Fitting an antibody to a bacterial single-stranded DNA-binding protein

A surface that mixes oily and charged side chains poses an awkward chemical problem. Covering the oily ones is favorable, but covering a charge strips away its water, and the binder has to offer a polar partner in return. This site, on the SSB domain of the single-stranded DNA-binding protein from Xanthomonas axonopodis pv. citri, is such a mixture: a helix carries lysine and glutamates beside leucine, isoleucine and tyrosine, and nearby strands add methionines.

The target sequence: INKVILVGNLGNDPDTKYTQAGMAITRVSLATTSMRKDRDGNNQERTEWHRVVFFGKLGEIAGEYLRKGSQVYVEGELRYDKYTGQDGVEKYSTDIVANEMQMLG

The starting antibody Fv: VH: QITLKESGPTLVKPTQTLTLTCTFSGFSLSTSSGLVSWIRQPPGKALEWLALIYGKVIKFNNPSLKSRLTVTKDTSKNQVVLTMTNMDPVDTATYYCARERLRRGLGYWGQGTLVTVSS VL: DIQMTQSPSSLSTSVGDRVTITCRASQGIYRYLAWYQQKPGKAPKLLIYEASTLQSGVASRFSGSGSGTDFTFTISSLQPEDVATYFCQQDVSTTWTFGQGTKLEIK

Predicted structure:
């Protein structure tokens, strides 16, 4: 099973592009924040940033309706890629390919 | 078990406004995911998508009919409502509401209601 | 709009025969394609989504394949209850479009 479920807020306006055939691809950065106590009992806030991509119909919906700060529920799956950066160094990326989205708030 | 049922008038005169209601059982419109669409089928012709509502605020209308269509959701009654203005005899069709989980096709359909537009 | 063209428009064949229906999109739709069955006086019934995934509760004699612009729907062995009209539908865009349908009859 490869499943991701997130509730978080967009860090940027959606970036929507289209394939040669006209299919929408919308990318967002989604923040999730959690609280943990440190060893001294103080609350520590930790924010994780997730790269989320929406294809096709869901890409059109996300591109039209989401904006920076939007709170969303997302279901999707992890996709890992390896590529060579402009500096010649191998780099890794993790994307969440969304298959469901709900606007919250 | 999710069920959908269309209700509204079966005969409408030209220029009148049609209001159709889709009533859901087996899930709540206020809390569930999914996309609800209105689709019509003129006698002997292909299906034509009219409008959709998704979640609380997301709405799309068929561009060819955009100014004539309004889709709304009444969560207190668990209903989705289609309003279509300025009806014409060419709008005679069976009207369906249907629901999909995204990219999984329209798996739930109402039985349909035939709307005849004539003087 | 993305136009969906089905072939053939009608088909008459015998119980037990293999049935093949094709659907062509006017532009690439990846694999976001659904197939529906509709009997007279009834709402459409979803058979296949994402080109090849069989909907729960649908008989295994139904199948689909394809990607891009060209898609195929197959009934491996036609049964009497399969008499219906079959439609494809692109699901790549919020502006859904349907094929004109293929009417299937038994001789």
């Amino acid at each position: 099973i490869n499943k991701v479920i997130l509730v978080g807020n967009l860090g940027n306006d959606p970036d929507t592009k289209y394939t040669q055939a006209g299919m929408a691809i919308t990318r967002v950065s989604l923040a999730t924040t959690s609280m943990r106590k440190d060893r001294d009992g103080n609350n520590q806030e930790r924010t994780e940033w997730h790269r989320v991509v929406f294809f096709g119909k869901l890409g059109e919906i996300a591109g039209e309706y989401l904006r920076k700060g939007s709170q969303v529920y997302v279901e999707g799956e992890l996709r890992y890629d390896k590529y060579t950066g402009q500096d010649g160094v191998e780099k890794y990326s993790t994307d969440i390919v969304a298959n469901e989205m709900q606007m919250l708030g | 078990q999710i069920t959908l049922k269309e209700s509204g008038p079966t005969l409408v005169k030209p220029t009148q406004t049609l209001t159709l209601t889709c009533t859901f059982s087996g899930f709540s419109l206020s809390t569930s995911s999914g996309l609800v669409s209105w689709i019509r089928q003129p006698p002997g012709k292909a299906l034509e998508w009219l409008a959709l509502i998704y979640g609380k605020v997301i709405k799309f209308n068929n561009p060819s009919l955009k100014s004539r269509l309004t889709v709304t959701k009444d969560t207190s009654k668990n209903q989705v409502v289609l309003t279509m203005t300025n009806m014409d005899p060419v709008d005679t069709a069976t009207y369906y509401c249907a629901r999909e989980r995204l990219r999984r096709g329209l798996g739930y359909w109402g039985q349909g209601t035939l709307v005849t537009v004539s003087s | 709009d993305i136009q969906m063209t089905q072939s053939p428009s009608s088909l008459s064949t015998s119980v037990g025969d293999r049935v093949t229906i094709t659907c062509r999109a006017s532009q690439g739709i990846y694999r976001y394609l659904a197939w529906y069955q509709q009997k007279p006086g009834k709402a459409p019934k979803l058979l296949i989504y994402e080109a090849s995934t069989l909907q729960s509760g649908v008989a295994s004699r139904f199948s689909g394949s394809g990607s891009g612009t060209d898609f195929t729907f197959t009934i491996s062995s036609l049964q009497p209850e399969d008499v219906a009209t079959y439609f494809c539908q692109q699901d790549v865009s919020t502006t859904w479009t349907f094929g004109q349908g293929t009417k299937l009859e038994i001789k």

All structures here are predictions, and every effect on binding is computed from them rather than measured. Antibody residues carry the label VH or VL for their chain, and residues with neither label belong to the target. Numbering is sequential along each chain, with no antibody scheme applied. Each mutant is built from and compared with the working design, the best one so far.

1. This mutant combines VH Arg103Lys, VL Val92Ala and VL Ser93Tyr. VH Arg103 hydrogen-bonds to the target's Ala98 backbone, VL Val92 rests on Met23 and makes a backbone-to-backbone hydrogen bond with Lys57, and VL Ser93 hydrogen-bonds to Glu60. Once these edits are made, the binder is predicted to grip far more loosely than the starting design, which stays. No reliable placement emerges for the mutant, so the blame cannot be divided, although alanine would plausibly cover less of Met23.

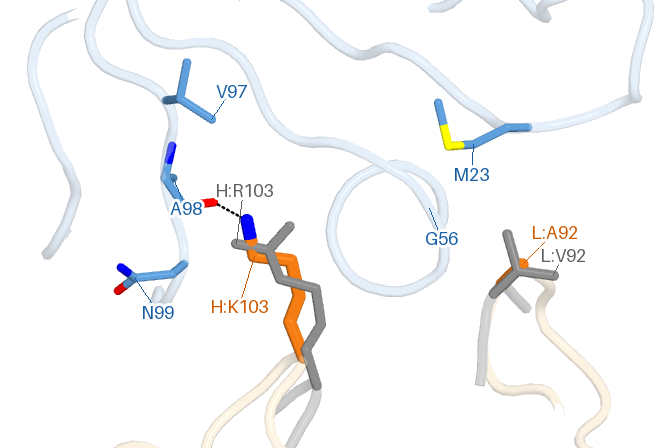
VH Arg103Lys and VL Val92Ala, with old side chains in gray, new ones in orange, and target residues including Met23, Ala98 and Asn99 in blue. Dashes in these pictures mark polar contacts in a single prediction; a bond that most other predictions lack is treated as absent in the text.

2. VH Ser33Gly and VL Ser93Lys replace two serines. The first hydrogen-bonds to target Glu100 and lies against Gln102, while the second bonds to Glu60. The pair is likely a setback and is dropped. The new contacts are uncertain, but glycine has no side chain to offer, which may account for part of the loss.

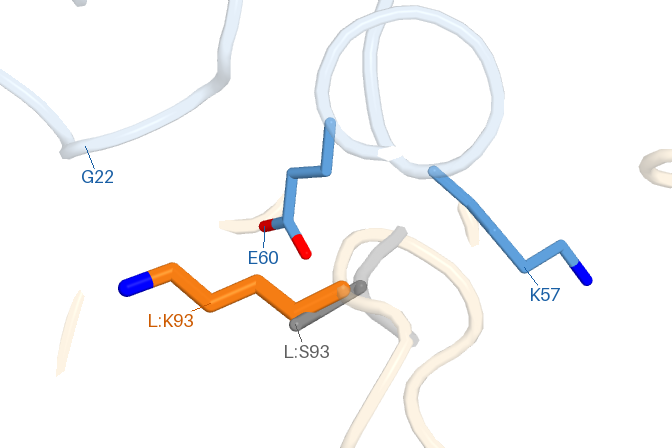
VL Ser93Lys with target Gly22, Lys57 and Glu60.

3. VH Phe60Tyr and VL Thr94Val both face the helix. VH Phe60 sits against Ile61, Glu64 and Tyr65, while VL Thr94 touches Lys57 and Ile61 and hydrogen-bonds to Glu60 through both backbone and side chain. The pair is worth a look, because it improves predicted binding, and it enters the working design. Tyrosine keeps the ring's contacts and adds a hydrogen bond to Glu64. Valine, similar in shape to threonine, gives up the side-chain bond but keeps the rest. The new hydroxyl is a plausible source of the gain, though either edit could contribute.

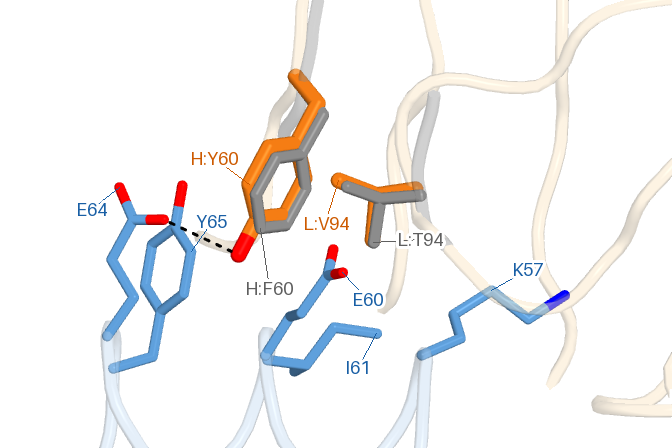
VH Phe60Tyr and VL Thr94Val with target Lys57, Glu60, Ile61, Glu64 and Tyr65.

4. Next come VH Arg103Tyr and VL Ser93Asn. In the working design, VH Arg103 now hydrogen-bonds to Asn99 and the Phe55 backbone, and VL Ser93 still bonds to Glu60. With both edits made, the binder is expected to grip about as tightly as the working design, which is retained. The tyrosine lies against Lys57 and Leu58, bonding to their backbones and that of Phe55, while the asparagine only grazes Lys57 and Glu60. Hydrogen bonds also appear from VH Ser33 to Gln102 and from VH Tyr54 to target Glu100. Gains and losses may simply cancel.

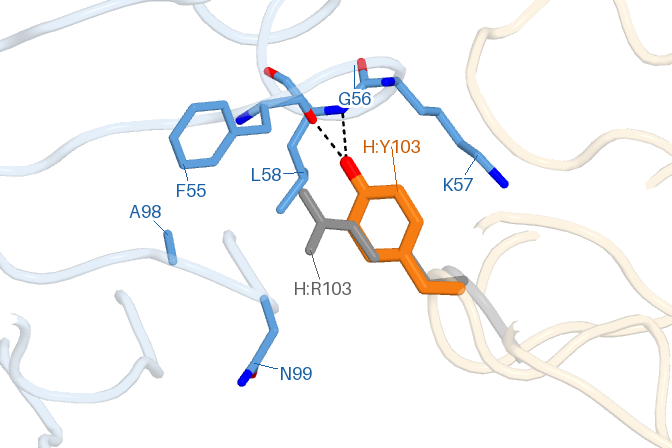
VH Arg103Tyr with target Phe55, Lys57, Leu58 and Asn99.

5. VH Arg103Val and VL Ser93Asp change the same positions, the partners of Phe55 and Asn99 and of Glu60, respectively. This is likely a large setback, and neither edit is kept. With no dependable model of the complex, one can only infer that aspartate is repelled by Glu60, or that valine is too short and nonpolar to stand in for arginine.

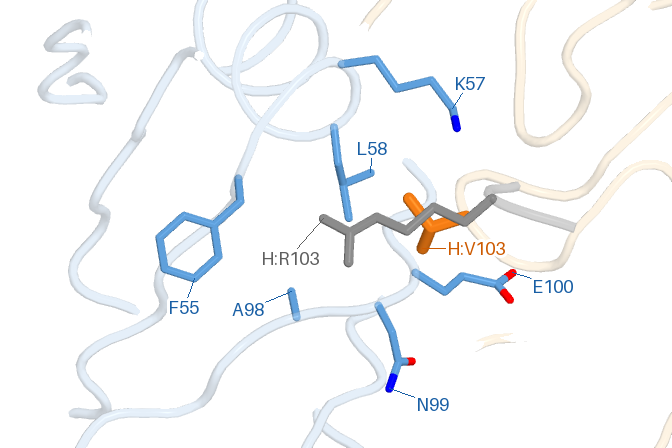
VH Arg103Val with target Phe55, Lys57, Leu58 and Asn99.

6. VL Tyr32Leu and VL Val92Glu alter residues that both lean on Met23, with the valine also bonded to the Lys57 backbone. The mutant is notable because it severely impairs predicted binding, and it is set aside. Its position on the target is unresolved. Removing a ring and introducing a charge probably makes a poor cover for an oily methionine.

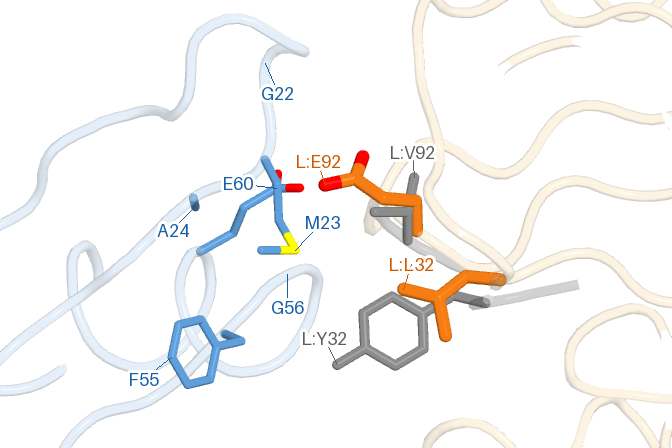
VL Val92Glu and VL Tyr32Leu with target Met23, Phe55, Gly56 and Glu60.

7. VH Val57Ile and VL Val92Leu each add a carbon. VH Val57 only brushes Tyr65 and Met103, while VL Val92 meets Met23 and the Lys57 backbone. Once both are made, the binder is predicted to hold more loosely than the working design, so the valines stay. Yet isoleucine settles against Met103 and leucine keeps the old contacts. VH Tyr54 also gains a hydrogen bond to target Glu100, and VL Tyr30 reaches Thr19 and Ala21. These contacts do not explain the loss.

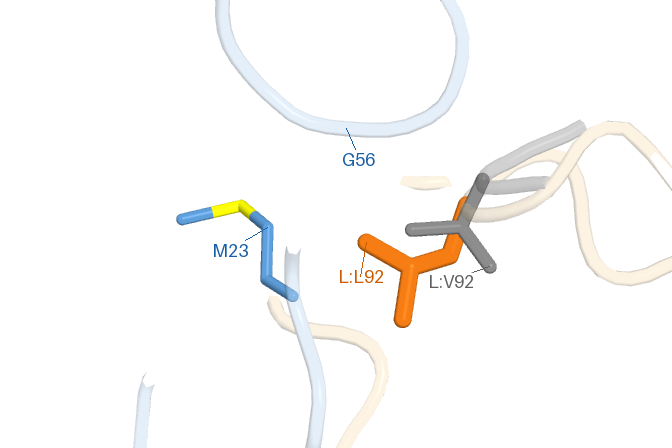
VL Val92Leu with target Met23 and Gly56.

8. VL Val92Thr and VL Ser93Gln change neighbors in CDR-L3, the first touching Met23 and Lys57 and the second bonded to Glu60. Together they are likely a major step back and are discarded. The modelled arrangement is too uncertain to read. Threonine keeps valine's shape but could put a hydroxyl against Met23, and the longer glutamine may also fit poorly.

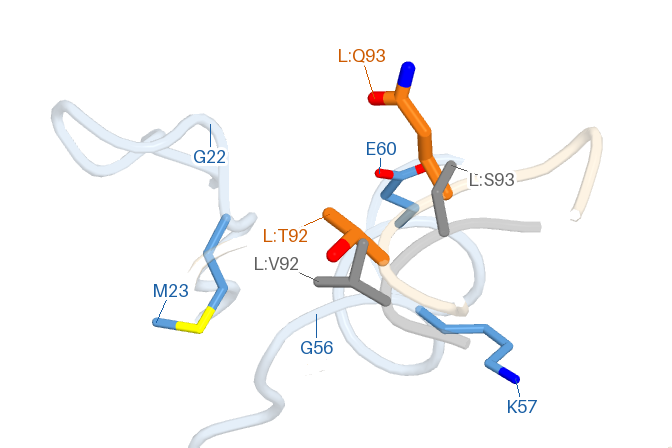
VL Val92Thr and VL Ser93Gln with target Met23, Lys57 and Glu60.

9. This mutant pairs VH Lys59Phe with VL Gln27Met. The lysine's backbone hydrogen-bonds to Tyr65, and the glutamine bonds to the backbone of Ala21. The pair deserves a look because it sharply weakens computed binding, leaving the working design unchanged. No trustworthy contacts are available. Phenylalanine could in principle keep a backbone bond, so the cause may lie in altered loop shape or in the methionine.

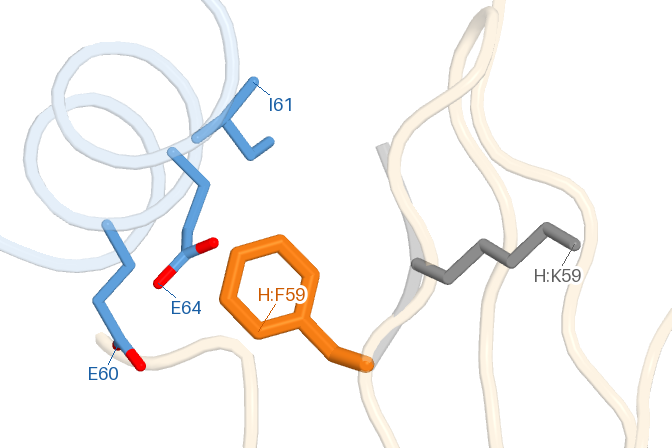
VH Lys59Phe with target Glu60, Ile61 and Glu64, the old binder overlaid on the new pose.

10. VL Asp91Glu and VL Val94Glu both act near Lys57. The aspartate forms a salt bridge with it, while the valine touches Lys57 and Ile61 and bonds through its backbone to Glu60. With these edits, the binder is expected to grip far more loosely, and both are rejected. The prediction settles on no clear complex. A longer acid may misalign the salt bridge, and a new negative charge near Glu60 may be repelled.

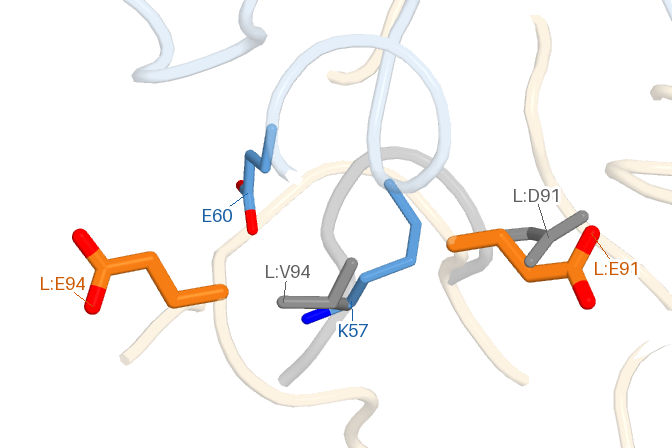
VL Val94Glu and VL Asp91Glu with target Lys57 and Glu60, the old binder overlaid on the new pose.

11. VH Lys59Ile and VH Arg103Met replace the lysine whose backbone bonds to Tyr65 and the arginine that bonds to Phe55 and Asn99. The combination is likely a large setback and goes no further. Its contacts cannot be assigned with confidence. Methionine has much of arginine's length but lacks its hydrogen-bond donors, which may matter, though the isoleucine could equally be responsible.

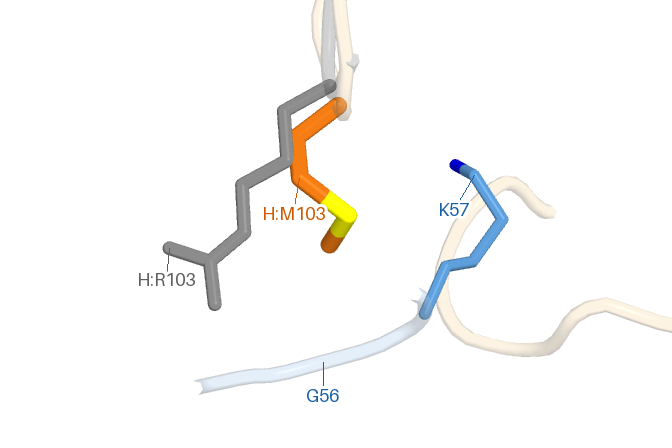
VH Arg103Met with target Gly56 and Lys57, the old binder overlaid on the new pose.

12. VH Tyr60Met comes with VL Ser93Lys. The tyrosine covers Ile61, Glu64 and Tyr65 and hydrogen-bonds to Glu64, and the serine bonds to Glu60. This mutant is instructive because it greatly impairs predicted binding, and it is dropped. No convincing bound structure results. A flexible methionine probably substitutes poorly for a flat ring with a hydroxyl, but the lysine was also present in mutant 2 and remains a suspect.

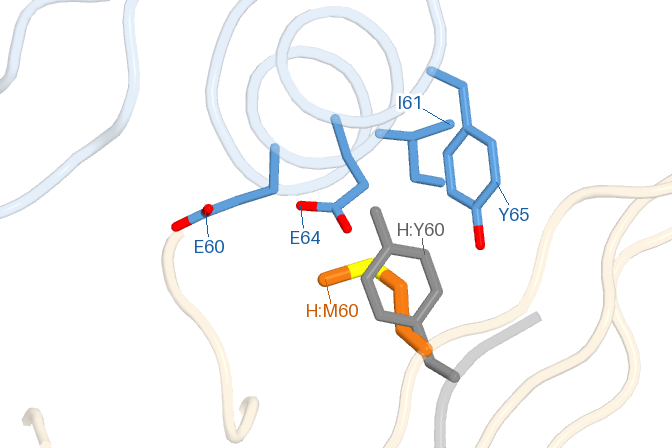
VH Tyr60Met with target Glu60, Ile61, Glu64 and Tyr65.

13. VH Ile58Val trims a side chain nestled among Ile61, Tyr65 and Met103, while VL Val94Tyr enlarges one that meets Lys57 and Ile61. Once both are made, the modelled grip is far looser than that of the working design, which stands. The new geometry is unreliable, but a gap at the first position or crowding at the second would be a reasonable explanation.

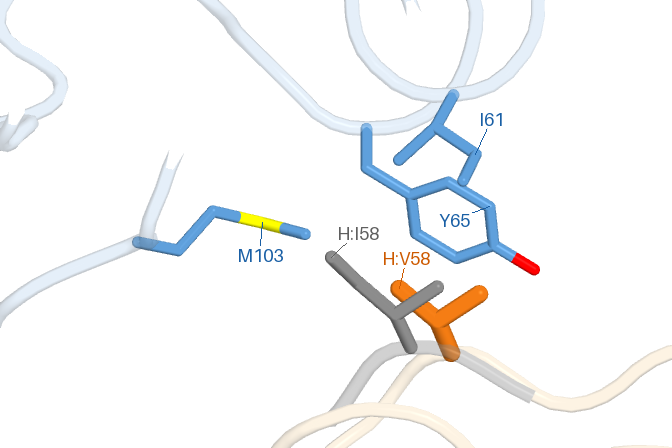
VH Ile58Val with target Ile61, Tyr65 and Met103.

14. VH Tyr60Phe removes the hydroxyl that bonds to Glu64, and VL Val92Leu lengthens the side chain on Met23. The pair is likely a setback and is not kept. Phenylalanine preserves the ring's packing without the hydrogen bond. Leucine additionally reaches Gly56, but VL Tyr32 leaves Met23, and VL Val94 now touches Glu60 without its backbone bond. The result fits a useful role for the hydroxyl, although the leucine also features in the losing mutant 7.

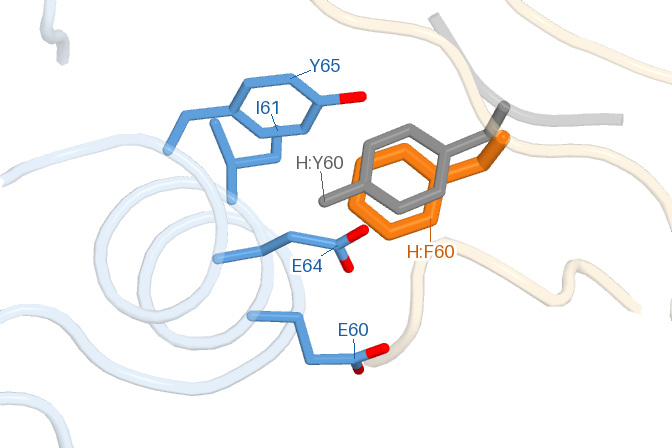
VH Tyr60Phe with target Glu60, Ile61, Glu64 and Tyr65.

15. This mutant combines VH Gly34Val, VL Ser93Arg and VL Trp96Gln. The glycine has no consistent target contact, the serine bonds to Glu60, and the tryptophan only skims Lys57 in the working design. The trio is worth a look, because it improves predicted binding, and all three edits are carried forward. The valine makes no lasting contact either, the arginine brushes Gly22, Lys57 and Glu60, and the glutamine skims Lys57. VL Val94 gains packing against Glu60, while VL Gln27 loses its bond to Ala21. Arginine might be attracted to Glu60, but both mutants with lysine there fare worse, and the contacts offer no clear explanation.

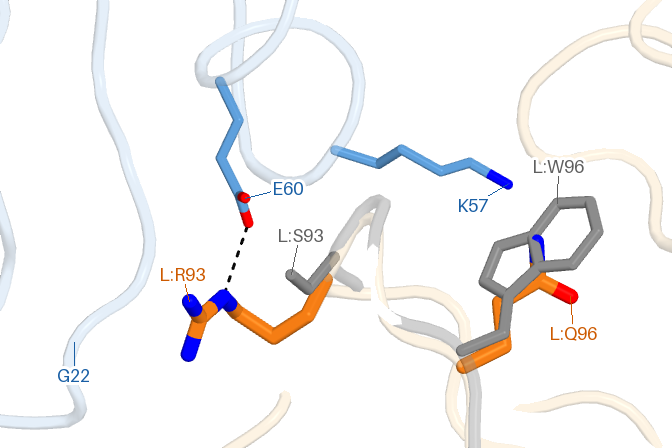
VL Ser93Arg and VL Trp96Gln with target Gly22, Lys57 and Glu60.

16. VH Lys56Asp and VL Arg31Asn replace two positively charged residues, neither in regular contact with the target. Once they are made, the binder is predicted to grip more tightly, and this mutant becomes the working design. Neither new residue holds the target, but VL Tyr30 now hydrogen-bonds to Thr19 and lies against Thr19 and Met23. The benefit is probably indirect, perhaps from a shift in CDR-L1 or the change in overall charge.

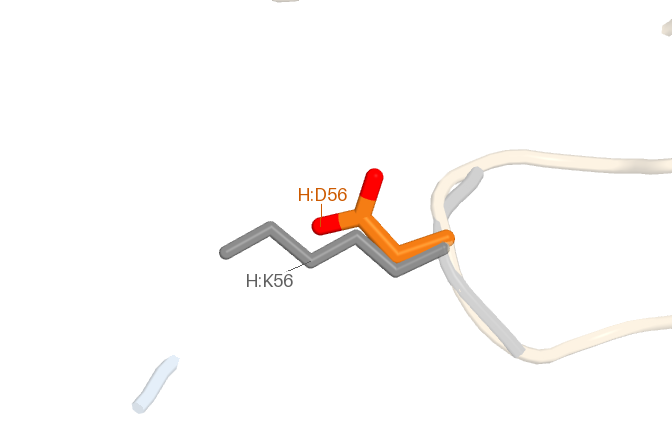
VH Lys56Asp, with no target residue near enough to be drawn.

Mutant 16 is the best design overall, with a confidently modelled interface and far better predicted binding than the start. It carries VH Gly34Val, VH Lys56Asp and VH Phe60Tyr, along with VL Arg31Asn, VL Ser93Arg, VL Thr94Val and VL Trp96Gln.

Its sequence: VH: QITLKESGPTLVKPTQTLTLTCTFSGFSLSTSSVLVSWIRQPPGKALEWLALIYGDVIKYNNPSLKSRLTVTKDTSKNQVVLTMTNMDPVDTATYYCARERLRRGLGYWGQGTLVTVSS VL: DIQMTQSPSSLSTSVGDRVTITCRASQGIYNYLAWYQQKPGKAPKLLIYEASTLQSGVASRFSGSGSGTDFTFTISSLQPEDVATYFCQQDVRVTQTFGQGTKLEIK

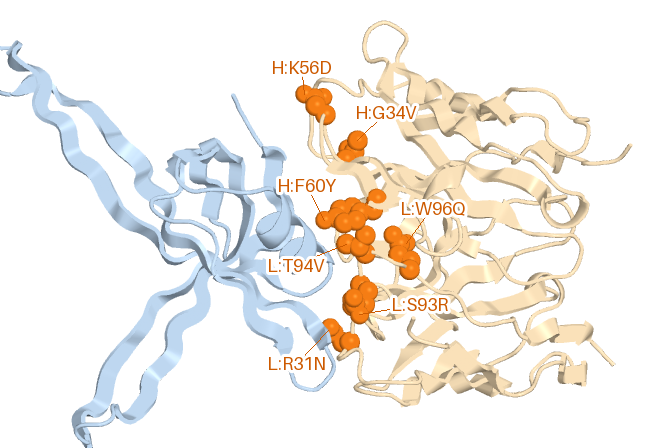
The whole final complex, with the target in pale blue, the binder in pale orange, and side chains that differ from the start as orange spheres.

The predictions favor a binder that covers the helix's oily face while giving its charges partners. VH Tyr54, VH Ile58 and VH Tyr60 bring aromatic and branched side chains to Ile61 and its surroundings, with the VH Tyr60 hydroxyl reaching Glu64. Target Lys57 takes salt bridges from the acids VH Glu100 and VL Asp91, while nonpolar VH Leu35, VH Leu102 and VL Val94 lie against it. The backbones of VH Lys59, VL Val92 and VL Val94 add hydrogen bonds along the helix. Around Met23, the favored cover is a compact VL Val92 with the rings of VL Tyr30 and VL Tyr32.

Because edits always come in groups, the cautions apply to combinations. The predictions disfavor mutants that make VL Val92 smaller, larger or polar, put acids near target Glu60, enlarge VL Val94, trim VH Ile58 or remove the ring of VH Tyr60. Mutants with hydrophobic replacements for VH Lys59, or with lysine, valine or methionine for VH Arg103, also fare badly, even though that arginine is not among the final design's main contacts. Extra contacts alone do not ensure better predicted binding, and loop residues that sit just off the target can still improve it.